User: The target is a YkgJ family cysteine cluster protein from unclassified Candidatus Bathyarchaeota, possibly just one domain: MPRKAESKREDNFFGVCSRCKTSFGCCLGTRPPITQQRRKTIEEYLRNRGSQPVNAFSETEYIFPRENLKGYCIFHDMKTRECLIHSVKPETCVAGPITFDINRKTKKIEWHVKMEQICQLAGTVYDNKKALEQHLRSAKKEILTLVRELDAASLKAILKKDEPETFKIGEDTVEEGILDKLE

The starting design is a 70-residue minibinder: DAEFDRQLDEIDEQVAREDDPIYFEVRDRISREYRARSARGGGLSAAERREILRLAREAYREARERQRAR

In silico complex, binder last:
């Protein structure tokens, strides 16, 4: 039996991300926002694995995973460069390298891709139209879930963040309920 | 270089094992120091590595003293 389990993960984004060696990787200083529900899911996942870091999240401006002494997300394994919570990672981590902004004047949510110096995998996603389209649908779903469920203060705090250089790749009409949070 | 990473990781592992809010400031403070110095590229100088380790040990000791006094 040539296929015994361990190799079945080679072709997902997780496998590609584990080979990423940039010093600025997507787990350094990113502070990805999460919903209360995703926090609970992550905590349950960790509990089921015999780990229960009660104080894993900061709530200073919005909910995000705490960072280790080097500024990496505490769920980033410094040795393997893998995410310890990959199957339940934050919404924006699922969406990466896709990110977003909300333009209050045009009432649009804008879809962006991070520059290659920030995420070396962005070029791969950007250059393959079918892969980009498939990933973009998934990314939009994750990001829209996030913005719908975040409270107004958290959403405003996230939108104030200066993002690294990105390329805009599209936009959609934003739901009125989301716009109401930004007033 | 490798020794610096090992020593800093050991302190971080101890902070993680404590899993106590008193130690949040240790990670917050030291990560700011580390990122500020490493953001320019080219890595950390030997002097910068020594200073970060000194600060990390001091912060950890102070947090431990506060924990014990509680």
């Amino acid at each position: 039996m040539p296929r015994k389990a361990e190799s079945k993960r080679e072709d997902n984004f997780f496998g590609v991300c584990s080979r990423c060696k940039t010093s600025f990787g997507c787990c350094l200083g990113t502070r990805p926002p999460i919903t209360q529900q995703r926090r609970k899911t992550i905590e349950e996942y960790l509990r089921n694995r015999g780990s229960q870091p009660v104080n894993a999240f900061s709530e200073t401006e919005y909910i995000f995973p705490r960072e280790n002494l080097k500024g990496y997300c505490i769920f980033h394994d410094m040795k393997t460069r893998e995410c310890l919570i990959h199957s339940v990672k934050p919404e924006t981590c699922v969406a990466g390298p896709i990110t977003f902004d909300i333009n209050r004047k045009t009432k649009k949510i804008e879809w962006h891709v991070k520059m290659e110096q920030i995420c070396q995998l962005a070029g791969t996603v950007y250059d393959n139209k079918k892969a980009l389209e498939q990933h973009l649908r998934s990314a939009k779903k994750e990001i829209l879930t996030l913005v719908r469920e975040l409270d107004a203060a958290s959403l405003k705090a996230i939108l104030k963040k200066d993002e690294p250089e990105t390329f805009k790749i599209g936009e959609d009409t934003v739901e009125e309920g989301i716009l109401d949070k930004l007033e | 270089d490798a020794e610096f990473d090992r020593q800093l990781d050991e302190i971080d592992e101890q902070v993680a094992r404590e899993d106590d809010p008193i130690y949040f400031e240790v990670r917050d403070r030291i990560s700011r120091e580390y990122r500020a110095r490493s953001a320019r590229g080219g890595g950390l100088s030997a002097a910068e590595r020594r200073e970060i380790l000194r600060l990390a040990r001091e912060a950890y000791r102070e947090a431990r003293e506060r924990q014990r006094a509680r």

Where do they meet?

Model: The binder's first two helices lie against target loops. Binder Leu8, Ile11, Asp12, Arg27, Ile30 and Ser31 surround target Leu69, while binder Asp5 and Asp9 form salt bridges with target Lys70. All structures and binding changes here are computed predictions, not measurements.

User: Binder Asp5 pairs with target Lys70, and Asp12 rests against target Asn68 and Leu69, hydrogen-bonding to the latter's backbone. Does a variant with serine in place of Asp5 and tryptophan in place of Asp12 bind more tightly?

Model: No, predicted binding is far weaker, and no reliable pose emerges. Losing a charge pair or crowding a backbone bond could each be responsible.

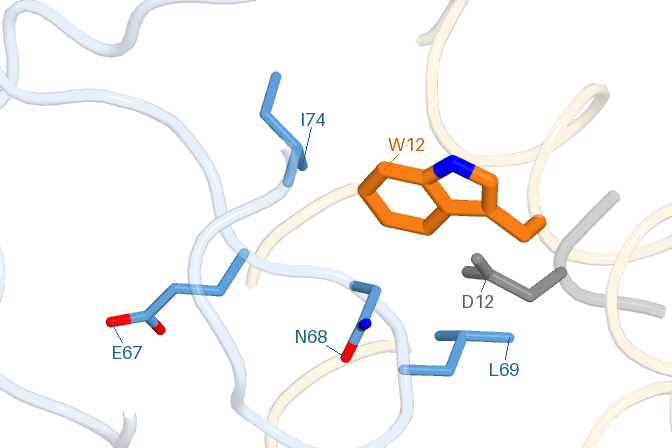
Tryptophan in place of Asp12, with the old side chain gray, the new one orange, and target Glu67, Asn68, Leu69 and Ile74 blue. These views use one predicted model apiece and draw its polar contacts as dashes; some don't hold up in repeat predictions, and the text doesn't count them.

User: Binder Tyr34 lies against target Lys70. Will the target be bound less tightly with glutamate in place of Tyr34, again alongside tryptophan in place of Asp12?

Model: Yes, much less tightly in the prediction, with no dependable placement. Suspicion falls on the shared tryptophan, though neither variant isolates it.

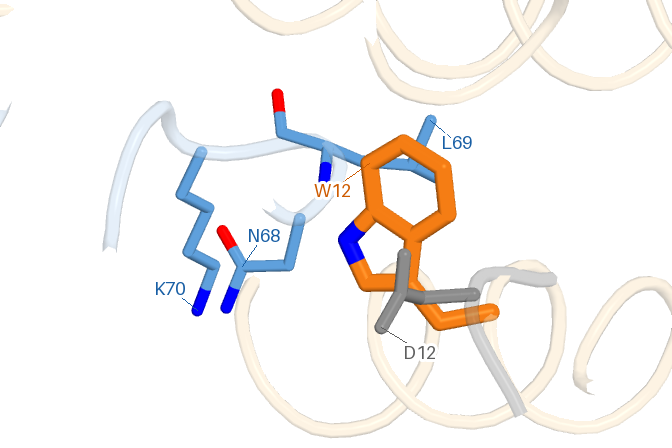
Tryptophan in place of Asp12, overlaid on the earlier pose beside target Asn68, Leu69 and Lys70.

User: Binder Pro21, early in helix 2, only grazes target Asn55. Does alanine in its place make the binder stick better?

Model: Yes, it improves predicted binding, and this becomes the parent sequence. Ala21 makes no lasting contact, but the pose shifts. The binder's backbone gains hydrogen bonds from Ala16 to target Asn55 and Arg66, and from Arg17 to Asn55. Binder Asp9 loses its salt bridge, and Phe24 leaves target Asn55 and Arg66. Removing proline's rigid ring may let the nearby backbone settle differently.

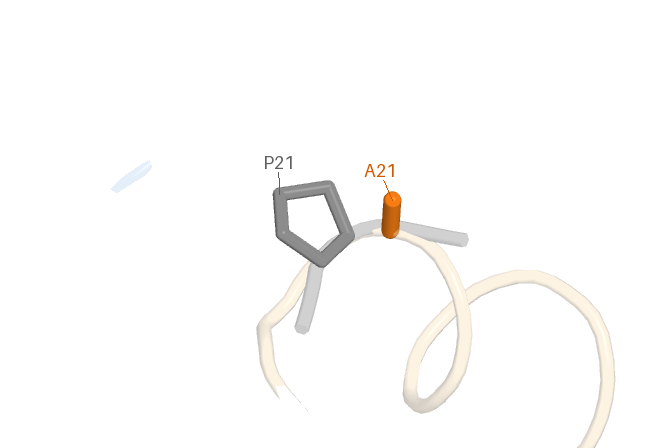
Alanine in place of Pro21, with the old binder overlaid on the new pose and no target residue close enough to draw.

User: Binder Ile30, in helix 2, touches target Leu69. Should I prioritize tyrosine in its place?

Model: No, predicted binding falls sharply. Tyrosine still reaches Leu69, but binder Ser31 loses its backbone bond to that residue, and binder Asp28 loses a salt bridge with target Arg31. The larger ring probably pushes the helix out of position.

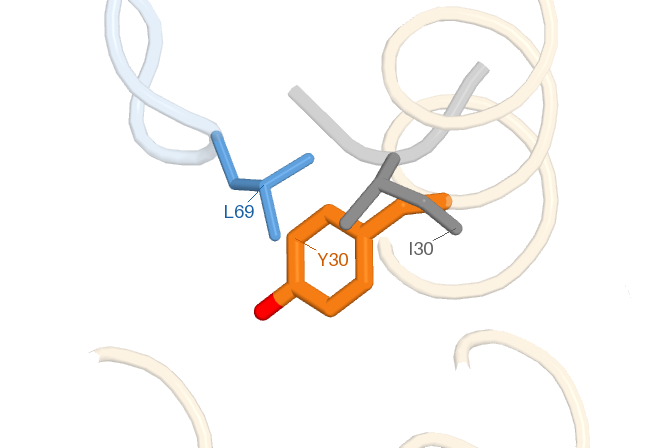
Tyrosine in place of Ile30, beside target Leu69.

User: Binder Val15 brushes target Arg66, and Ser31 bonds backbone to backbone with target Leu69. Is binding tighter than the parent's with phenylalanine in place of Val15 and arginine in place of Ser31?

Model: No, modelled binding is far weaker, and the pose is uncertain. Both mutations add bulk, which may be hard to fit where two backbones meet, but their effects cannot be separated.

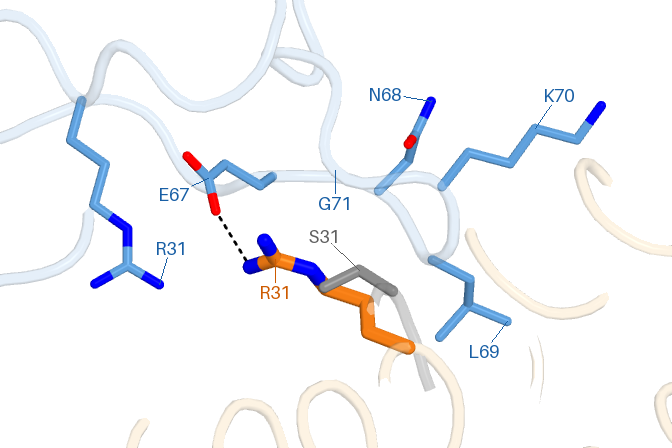
Arginine in place of binder Ser31, near target Arg31 and Glu67 through Gly71.

User: Binder Asp1 has no stable contact, while Phe24 now sits against target Arg31, Ser58, Thr60 and Phe64. Will the target be held less tightly with asparagine in place of Asp1 and leucine in place of Phe24?

Model: No, more tightly by prediction, so both mutations join the parent sequence. Asn1 stays unengaged and Leu24 touches only target Thr60, but binder Asp20 gains hydrogen bonds to Thr60's side chain and backbone. The smaller leucine may let Asp20 approach, although it is not tested alone.

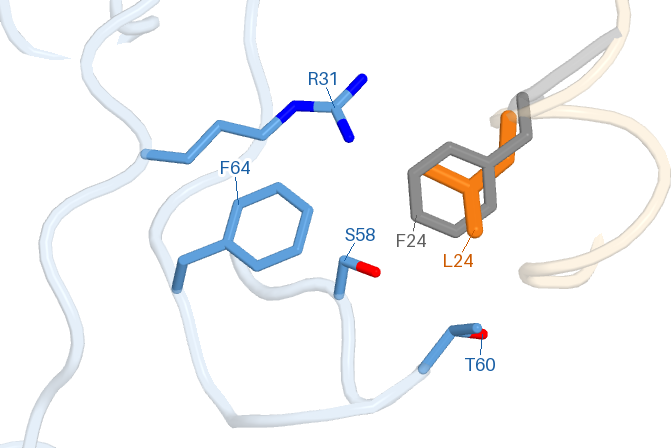
Leucine in place of Phe24, among target Arg31, Ser58, Thr60 and Phe64.

User: Glu18, in the binder's loop, hydrogen-bonds through its backbone to target Arg66. Does aspartate in its place improve the grip?

Model: No, it makes predicted binding much worse. Asp18 loses that bond and only skims target Asn55 and Arg66. Since the charge is unchanged, aspartate may favor a different loop shape.

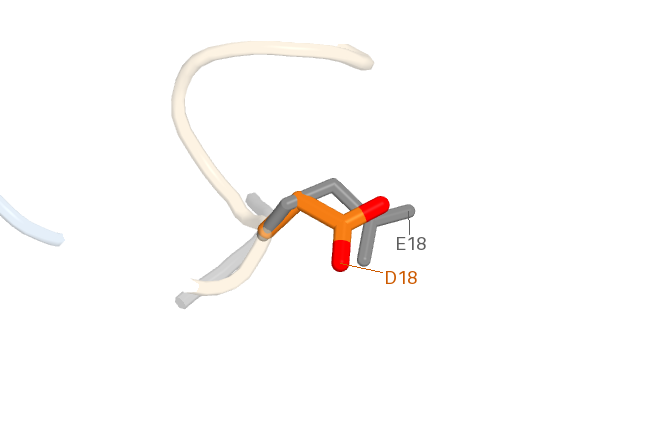
Aspartate in place of Glu18, with no target residue near enough to show.

User: Binder Ala16, late in helix 1, makes backbone bonds to target Asn55 and Arg66. Is serine in its place worth prioritizing?

Model: Not particularly; expected binding is about the same, and the parent keeps alanine. Both bonds persist, plausibly because they need nothing from the added hydroxyl.

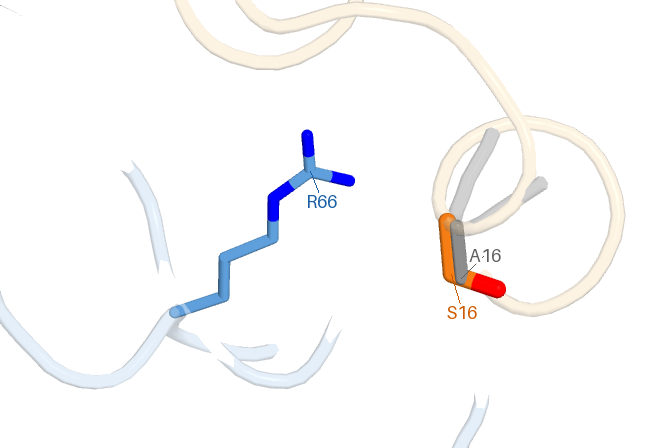
Serine in place of Ala16, beside target Arg66.

User: Binder Tyr23 leans on target Arg66 and hydrogen-bonds to target Glu67's backbone, while Ser31 holds target Leu69's backbone. Does a variant with aspartate in place of Tyr23 and phenylalanine in place of Ser31 bind more tightly?

Model: No, computed binding is far weaker, without a trustworthy pose. Aspartate lacks tyrosine's reach and packing surface, and phenylalanine may crowd the target loop. Either could account for it.

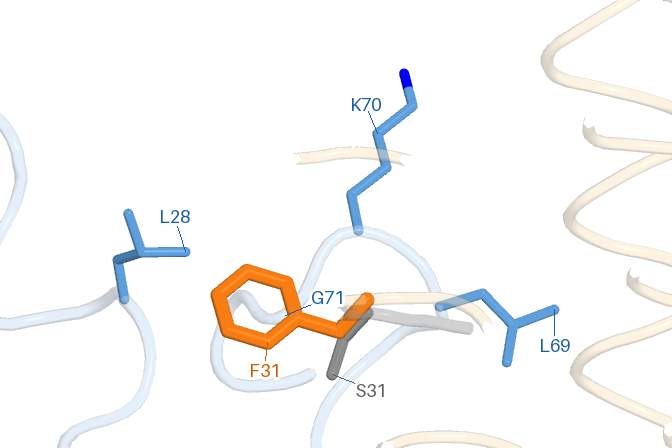
Phenylalanine in place of Ser31, near target Leu28, Leu69, Lys70 and Gly71.

User: Binder Ile11 meets target Leu69 from helix 1. Will binding be looser with tryptophan in place of Ile11?

Model: Yes, it is predicted to be much looser. Despite its size, tryptophan hardly contacts Leu69, suggesting that a broad, flat ring fits poorly where the branched chain sits.

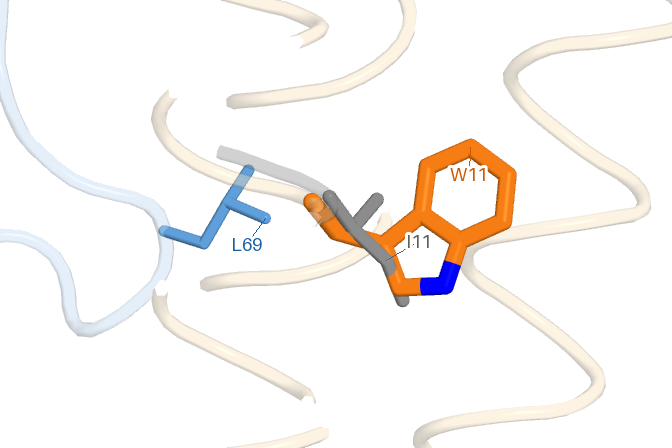
Tryptophan in place of Ile11, beside target Leu69.

User: Binder Asp20, in helix 2, forms a salt bridge with target Arg66 and hydrogen bonds with target Ser58, Thr60 and the backbone of Glu59 and Thr60. Does methionine in its place help the binder stick?

Model: No, predicted binding is far worse, with no well-defined pose. Methionine has neither the charge nor the carboxylate oxygens, so that polar network probably collapses.

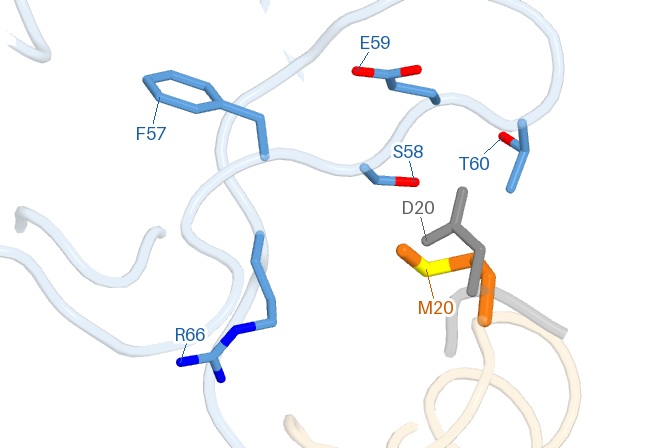
Methionine in place of Asp20, near target Phe57 through Thr60 and Arg66.

User: Binder Glu18 has its backbone bond to target Arg66, and Leu24 touches target Thr60. Should I prioritize isoleucine in place of both?

Model: No, predicted binding falls. Ile18 merely brushes Arg66. Ile24 reaches target Arg31, Thr60 and Phe64, yet binder Asp20 loses its bond to Thr60's side chain. The extra packing apparently cannot repay the lost hydrogen bonds, though each mutation's share is unknown.

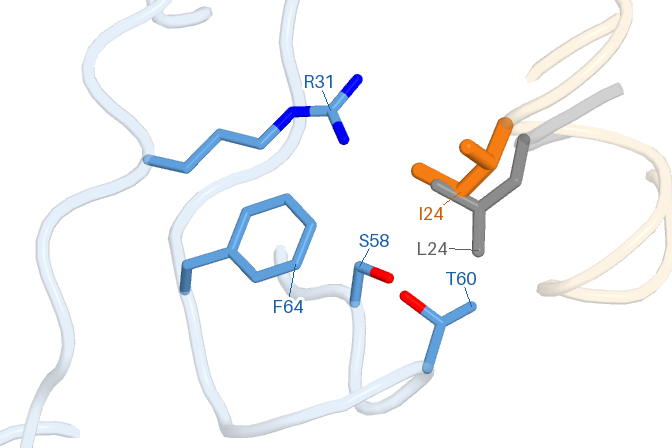
Isoleucine in place of Leu24, among target Arg31, Ser58, Thr60 and Phe64.

User: Binder Leu8 touches target Leu69 and Lys70. Binder Arg27 lies against target Glu67 and Leu69, pairing with Glu67 near the like-charged target Arg31. Is binding tighter with methionine in place of Leu8 and lysine in place of Arg27?

Model: No, it is modelled as weaker. Met8 keeps only Leu69. Lys27 retains the salt bridge and the nearby like charge, but trades Leu69 for target Asn68. Poorer packing at either position could explain the decline.

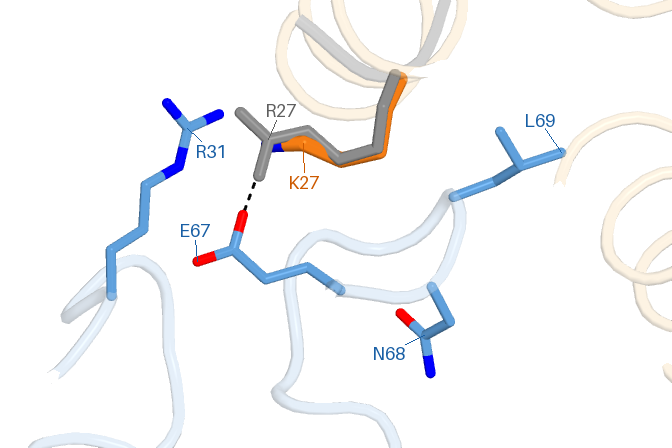
Lysine in place of Arg27, near target Arg31, Glu67, Asn68 and Leu69.

User: Binder Asp12 contacts target Asn68 and Leu69, and Tyr34 contacts target Lys70. Will the target be bound less tightly with alanine in place of Asp12 and phenylalanine in place of Tyr34?

Model: Yes, far less tightly, the predictions say. Phe34 keeps its contact. Ala12 still touches Leu69 but loses Asn68 and the hydrogen bond, and binder Ile30 parts from Leu69. The missing carboxylate seems the likelier cause, though it is not isolated.

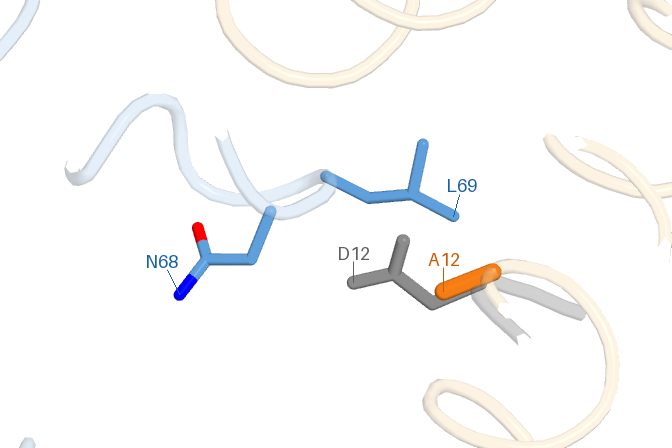
Alanine in place of Asp12, beside target Asn68 and Leu69.

User: Binder Asp5 pairs with target Lys70, and Tyr34 rests against it. Does the binder stick better with glutamate in place of Asp5 and phenylalanine in place of Tyr34?

Model: No, predicted binding stays roughly where it was, and the parent is kept. Both contacts survive, so an acid and an aromatic ring seem sufficient. That also points toward Ala12 as the previous variant's problem.

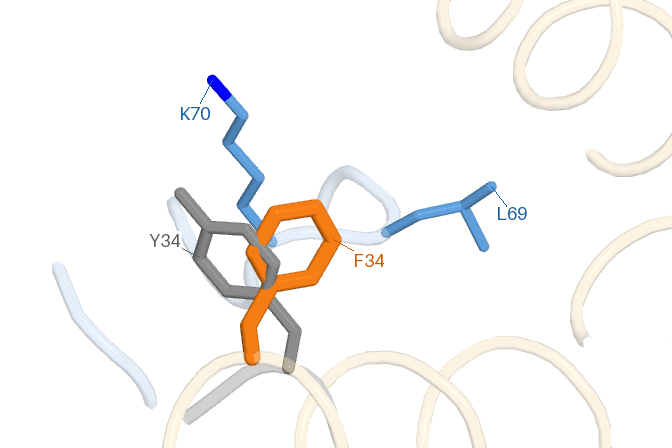
Phenylalanine in place of Tyr34, beside target Leu69 and Lys70.

User: Should I prioritize glutamate in place of binder Asp12, which touches target Asn68 and Leu69 and bonds to Leu69's backbone?

Model: There is no particular reason to; computed binding is essentially unchanged, and aspartate stays. Glutamate keeps all those contacts, suggesting that the carboxylate matters more than its exact reach.

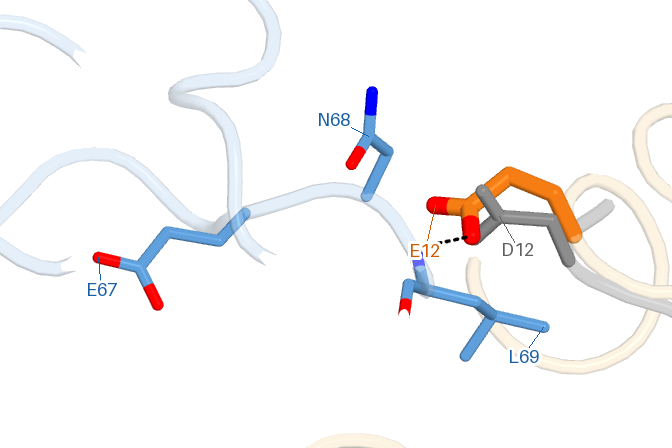
Glutamate in place of Asp12, near target Glu67, Asn68 and Leu69.

User: Which design comes out best?

Model: The one with asparagine in place of Asp1, alanine in place of Pro21 and leucine in place of Phe24. It has a confidently modelled interface and is predicted to bind far better than the start: NAEFDRQLDEIDEQVAREDDAIYLEVRDRISREYRARSARGGGLSAAERREILRLAREAYREARERQRAR

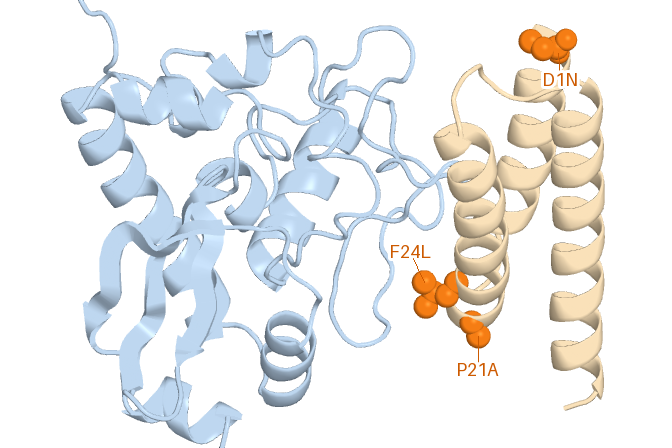
The final complex, with the target pale blue, the binder pale orange and the mutated side chains as orange spheres.

User: What does this target want from a binder?

Model: The predictions favor aliphatic side chains at binder positions 8, 11 and 30 around target Leu69, whose backbone is held by an acid at 12 and by binder Ser31's backbone. Target Lys70 suits an acid at 5 and an aromatic ring at 34.

They also favor binder Asp20 linking target Ser58 through Thr60 with Arg66, and the backbone of binder residues 16 to 18 engaging target Asn55 and Arg66. Alanine is preferred to proline at 21, and leucine probably suits 24. Binder Tyr23 and Arg27 hold target Glu67, and binder Asp28 pairs with target Arg31.

They disfavor large rings at 11 and 30, aspartate at 18 and methionine at 20. Paired mutations also caution, less certainly, against bulk at 31 or losing the acid at 12.